Scientist: How does the starting minibinder sit on its target, an opine dehydrogenase domain-containing protein?

The target, possibly a single domain, is: MPRLNRDVLNTATPRDVAMASMTVLDRLQDFRPEIQIMGAATVFLTLADHLGIPAQEAFTVTKNLINGDDGKRAEFRGIDAYMKGELK

The starting design is: SLEELIKKIEKVREKAIKAIKGKDVDKEKLIELLEKKYYETSDEAEPEDQEEIFYYYGKAFKAIRKEAKKQ

The two are predicted to dock like this:
């Protein structure tokens, strides 16, 4: 039974999504970069399947959340700054 | 001011680390307290300061997790 759709995803806030992202990044920080990106992609694909939303749709909504009309939203710029200063 | 908001986040980090070193803590509760402080300071911050507020939240989060792993 599908539990997610585009309308539900569109209720997500940048702050909540960025917060969840930091939790995942913390758990991935000790892996090699290629494992980090493939691990994150595996989690995404697995969740999309489990929750019943097409992966491309979830990806598109997420990209639109990350990027507002004036460019990347502040919370996600904060993640970028964290990545540069803390994870190098 | 941005400096005052950052200090509020840093104070939560300091208290959390001290509690963890005391070895009688629910570390998930300490993370929840940090998250609550982030939302409070983000609500008070100007739009142009949001990037730096989130950045300092991230530093505090990593420091707390790192200290918790030393147990």
């Amino acid at each position: 039974m599908p539990r997610l759709n585009r309308d539900v995803l569109n209720t997500a806030t940048p702050r909540d999504v960025a917060m969840a992202s930091m939790t995942v990044l913390d758990r991935l920080q000790d892996f090699r970069p290629e494992i980090q990106i493939m691990g994150a992609a595996t989690v995404f694909l697995t969740l999309a399947d489990h929750l019943g939303i097409p992966a491309q749709e979830a990806f598109t909504v997420t990209k639109n959340l990350i990027n507002g009309d004036d460019g990347k939203r502040a919370e996600f710029r904060g993640i970028d700054a964290y990545m540069k200063g803390e994870l190098k | 001011s941005l400096e005052e908001l950052i200090k509020k986040i840093e104070k939560v980090r300091e208290k959390a680390i001290k509690a963890i070193k005391g070895k009688d803590v629910d570390k998930e509760k300490l993370i929840e307290l940090l998250e609550k402080k982030y939302y409070e300071t983000s609500d008070e911050a100007e739009p142009e300061d949001q990037e730096e507020i989130f950045y300092y939240y991230g530093k505090a989060f990593k420091a707390i997790r790192k200290e918790a792993k030393k147990q």

Colleague: All structures and binding effects here are computed predictions, not measurements. On binder helix 2, E35, Y38, Y39 and D43 gather around target R15, D16 and M19. On helix 3, F54 lies against target A18, M19, M22, E75, G78 and I79, with Y55 and Y57 packing alongside. Binder E51, R65 and K69 form salt bridges with target R77, D26 and D30, respectively.

Scientist: Is P47→E with F54→V expected to increase affinity?

Colleague: Yes, an increase is expected, and this mutant becomes the incumbent, the design on which new replacements are made. The smaller valine keeps target E75, G78 and I79 but releases A18, M19 and M22. Binder E47 only grazes target A74, while helix 2 gains contacts with target R15 and D16. Less bulk may let the helices settle better, though neither replacement is isolated.

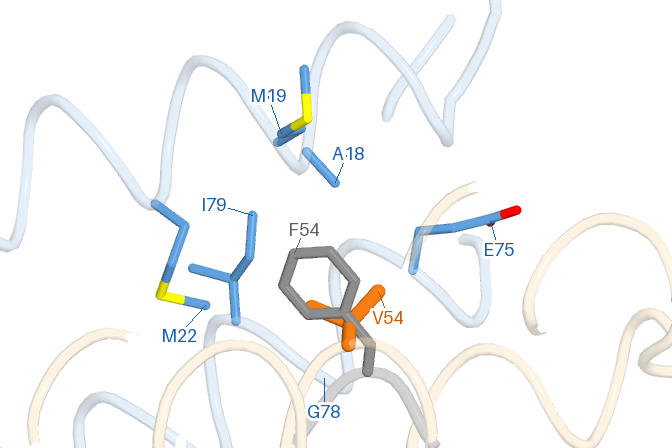
F54→V near target A18, M22, E75 and I79, with the old side chain gray, the new one orange and target residues blue. These views use one predicted model apiece and draw its polar contacts as dashes; some don't hold up in repeat predictions, and the text doesn't count them.

Scientist: What's the verdict on S42→T, K59→R and F61→L?

Colleague: Favourable: predicted binding improves, and all three carry forward. Position 42 goes from resting against target R15 to hydrogen bonding with it. Arginine at 59 adds a salt bridge to target E86 and reaches Y82, plausibly through its broad, charged tip. Leucine touches target D26, as phenylalanine does, and binder K66 pairs with target D30.

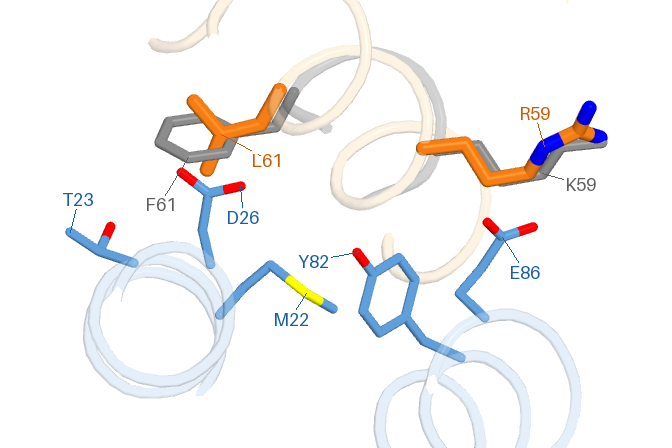
K59→R and F61→L near target D26, Y82 and E86.

Scientist: Would you class binding after V25→A as increased, decreased or unchanged?

Colleague: Greatly increased in the prediction, making this the incumbent. Neither side chain at this loop position steadily touches the target, and binder K66 loses its new salt bridge. The contacts don't explain the gain.

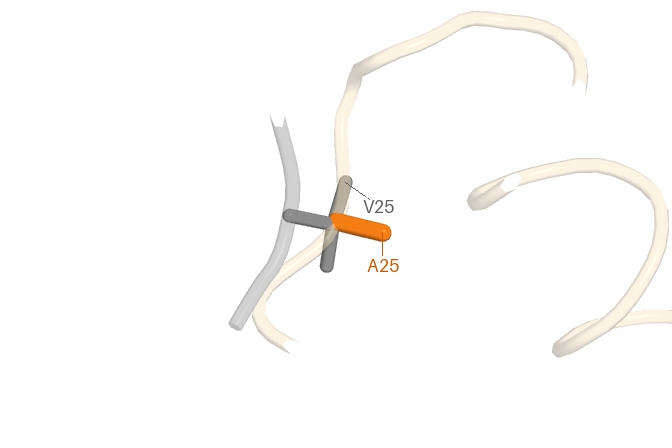
V25→A, with no target residue close enough to draw.

Scientist: If we swap in Y55→H and R59→N, does the binder hold on differently?

Colleague: Yes, its modelled hold is far weaker, so the incumbent stays. Histidine keeps target A81 and Y82 and adds E86 and L87. Neutral asparagine bonds to the backbone of target E86, but the salt bridges to that residue from binder positions 59 and 62 both disappear. Those losses may outweigh the added contacts.

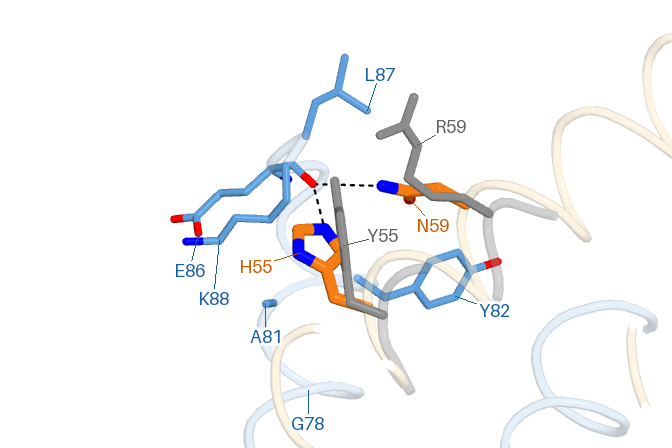
Y55→H and R59→N near target A81, Y82, E86 and L87.

Scientist: Should we expect higher affinity from T42→G, V54→F and L61→F?

Colleague: No, a large decrease is expected. The mutant can't be placed reliably, so its contacts are unknown. Glycine lacks threonine's hydroxyl and tends to loosen helices, but either restored phenylalanine could also contribute.

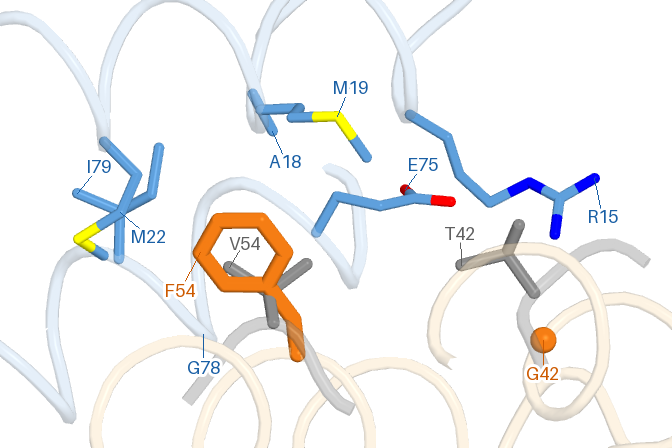
V54→F and T42→G near target R15, M19 and E75.

Scientist: How do you judge Y38→W, V54→F and G58→P?

Colleague: Very unfavourable, with much weaker predicted binding. Tryptophan keeps target M19 but loses tyrosine's packing and backbone hydrogen bond at target R15. Phenylalanine gains target R15, A18 and M19 while leaving G78. Proline presses on target M22 and Y82, which glycine merely brushes, and may distort helix 3.

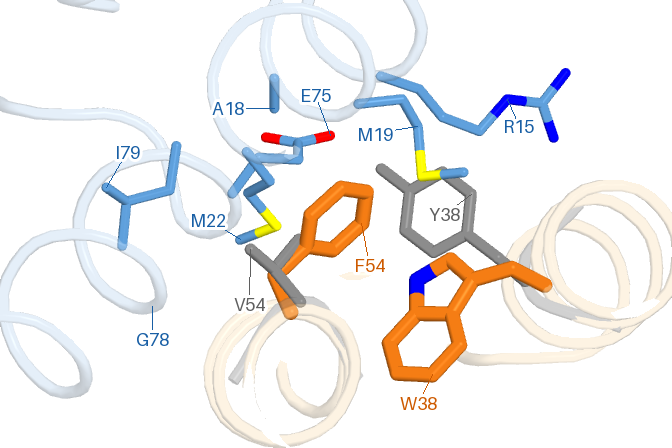
V54→F and Y38→W near target R15, A18, M19 and E75.

Scientist: Classify the effect of V54→N, G58→I and L61→Y.

Colleague: Computed binding is sharply decreased, and no dependable arrangement emerges. Asparagine puts a polar group where valine meets target E75 and G78, and isoleucine may crowd target M22 and Y82. Tyrosine also adds bulk near target D26, so the cause stays open.

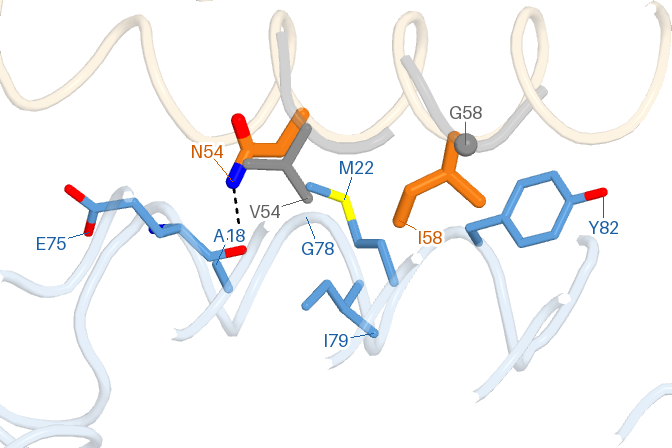
V54→N and G58→I near target M22, E75, G78 and Y82.

Scientist: Do E48→D, R59→K and R65→K alter the grip?

Colleague: Yes, it is predicted to weaken, although every charge is preserved. Position 48 still just skims target A74 and R77. Lysine at 59 loses target Y82 and the E86 salt bridge. Lysine at 65 keeps its bridge to target D26, but loses the D26 backbone bond and the D30 bridge, and sits near the target's positive R27. Arginine may be better at engaging several partners at once.

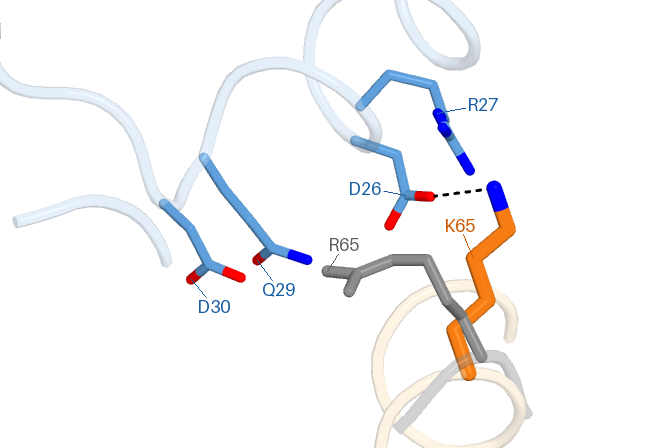
R65→K near target D26, R27 and D30.

Scientist: Is E32→K expected to raise affinity?

Colleague: No, little change is expected, and it isn't kept. This helix 2 position has no lasting target contact with either charge.

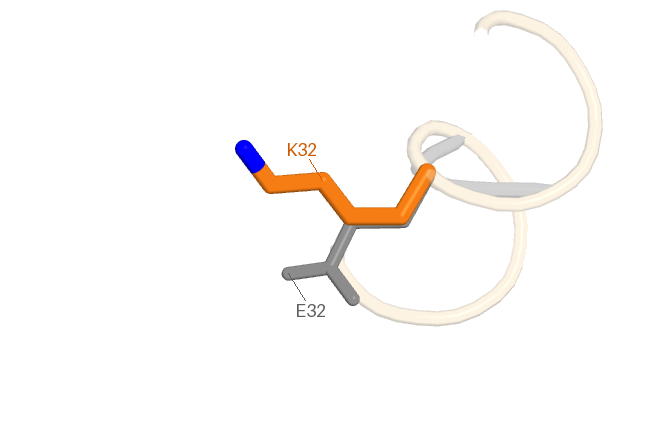
E32→K, with no target residue near enough to show.

Scientist: What's the verdict on Y39→L, E51→D and R65→I?

Colleague: Unfavourable: predicted binding is far weaker, with no trustworthy placement. Leucine can't supply tyrosine's hydrogen bond to target D16, aspartate may fall short of target R77, and isoleucine can't form salt bridges with target D26 and D30. Any of these could matter.

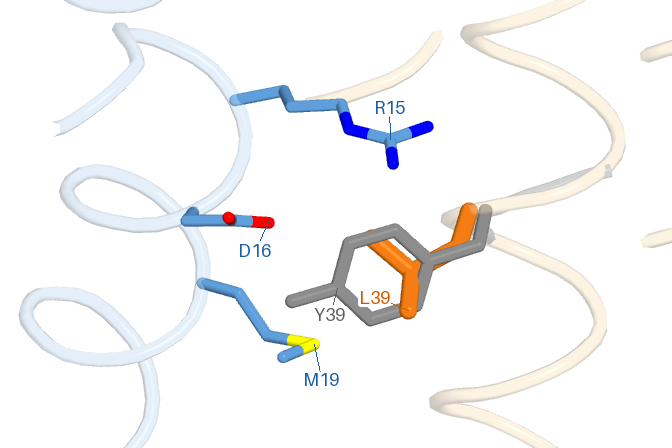
Y39→L near target R15, D16 and M19.

Scientist: And E52→K: increased, decreased or unchanged?

Colleague: Essentially unchanged in the prediction, so the incumbent stands. Although it lies on helix 3 beside binder E51, position 52 makes no consistent target contact before or after.

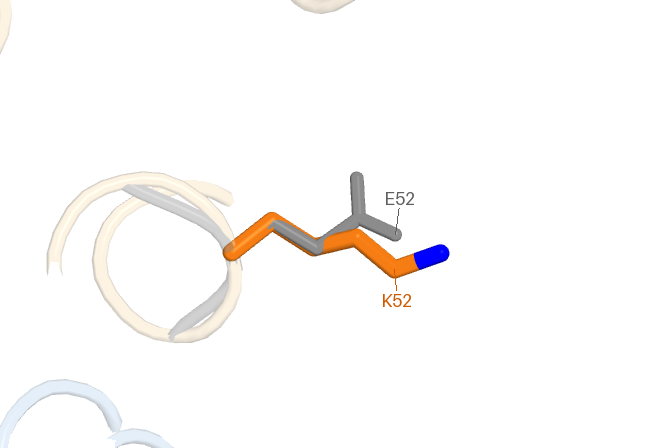
E52→K, with no target residue within drawing range.

Scientist: With T42→S and V54→I, does the binder hold on any differently?

Colleague: Not really; the modelled hold is similar, and neither is kept. Isoleucine adds target A18 and M22 to valine's contacts, while binder positions 38 and 42 lose their hydrogen bonds to target R15. Gains and losses may cancel.

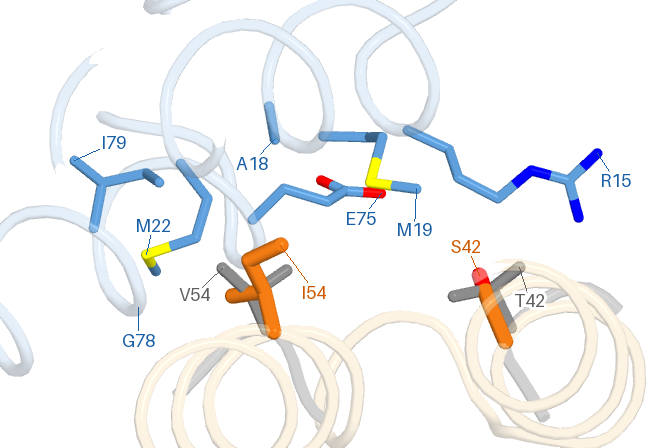
V54→I and T42→S near target R15, A18 and M22.

Scientist: Is V54→Y alone expected to increase affinity?

Colleague: No, a large drop is expected. Tyrosine bonds to the backbone of target A18 and M22 and packs widely, but leaves E75. Elsewhere, binder Y38 loses its bond to target R15, binder Q50 leaves target E75, and binder R59 leaves target Y82. The ring seems to fit at the expense of the surrounding interface.

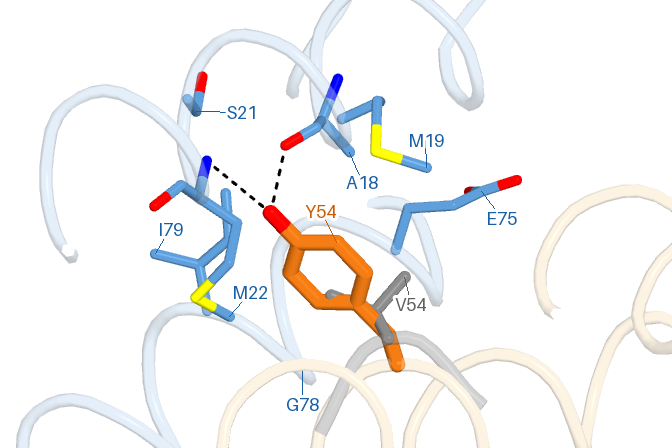
V54→Y near target A18, M22, E75 and I79.

Scientist: Your verdict on E51→D, V54→R and L61→Y?

Colleague: Strongly unfavourable for computed binding, with no reliable bound structure. Long, charged arginine may not fit valine's space, but the shorter acid facing target R77 and the ring near target D26 are also suspects.

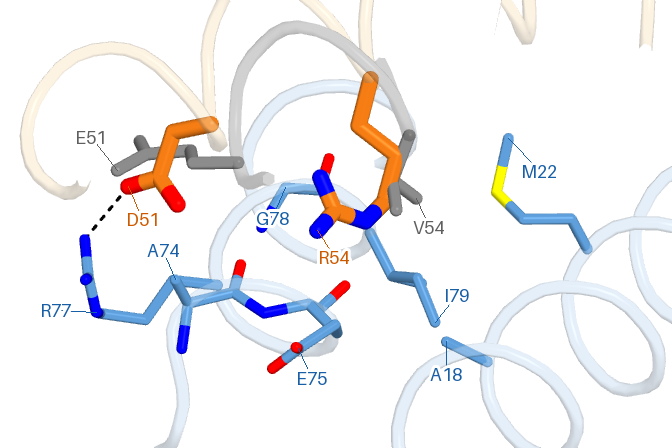
V54→R and E51→D near target E75, R77 and G78.

Scientist: How would you classify Q50→W, R65→K and K69→Y?

Colleague: Predicted binding is greatly decreased. Tryptophan keeps target E75 and adds R15. Lysine at 65 again loses target D30 and approaches R27, while tyrosine gives up position 69's faint touch on target D30. Poorer charge pairing is a plausible cause, though tryptophan's bulk may contribute.

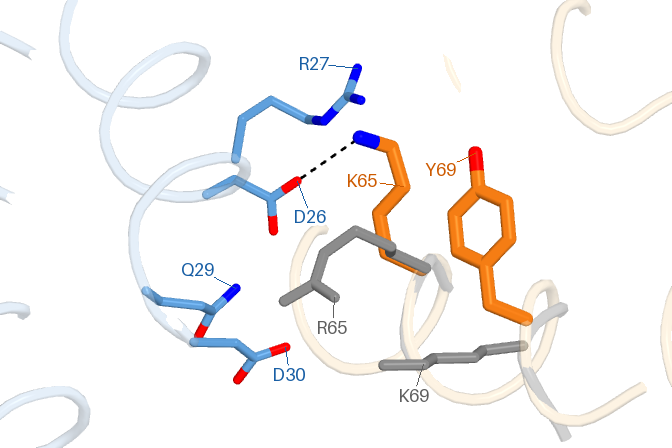
R65→K and K69→Y near target D26, R27 and D30.

Scientist: If we swap in K27→H, K29→E and Q50→N, does the hold change?

Colleague: Yes, it is predicted to hold better, and this becomes the incumbent. Asparagine keeps glutamine's contact with target E75 and adds a hydrogen bond. The gain comes despite binder E47 nearing that same acid and binder R65 losing its packing against target D26. Binder positions 27 and 29 stay off the interface, but their contribution can't be separated out.

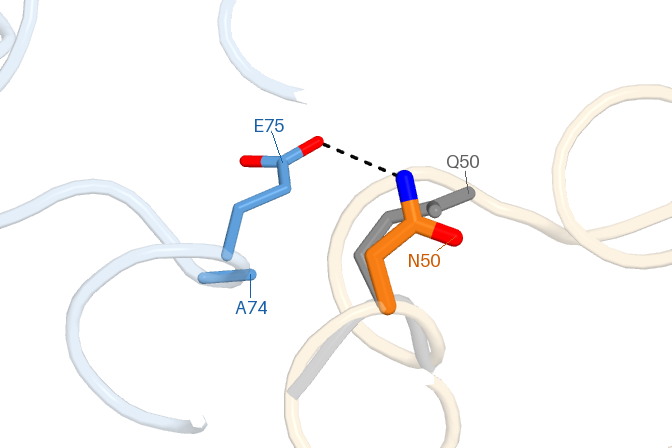
Q50→N near target A74 and E75.

Scientist: Which design comes out best overall?

Colleague: That last mutant, which has a confident modelled interface and far better predicted binding than the start. It carries V25→A, K27→H, K29→E, S42→T, P47→E, Q50→N, F54→V, K59→R and F61→L.

Its sequence is: SLEELIKKIEKVREKAIKAIKGKDADHEELIELLEKKYYETTDEAEEEDNEEIVYYYGRALKAIRKEAKKQ

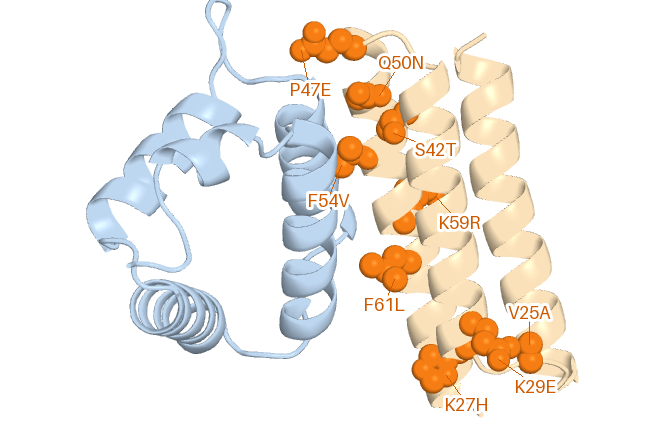
The final complex, with the target pale blue, the binder pale orange and side chains that differ from the start as orange spheres.

Scientist: So what does this target want from a binder?

Colleague: The predictions favour a modest hydrophobic side chain at binder position 54, valine or isoleucine, against target E75 and G78. Binder Y55 and Y57 cover the nearby nonpolar surface, while Y38, Y39, T42 and D43 supply rings, hydroxyls and an acid around target R15, D16 and M19.

They also favour matched polar partners: binder N50 with target E75, E51 with target R77, R59 with target E86, and R65 and K69 with target D26 and D30. Alanine is preferred to valine at binder loop position 25, for no evident reason.

The clearest thing to avoid is tyrosine at 54, despite its extra contacts. Other large or polar residues there, proline or isoleucine at 58, and replacing Y38, Y39, R59 or R65 also look unfavourable, though that evidence comes only from combined replacements.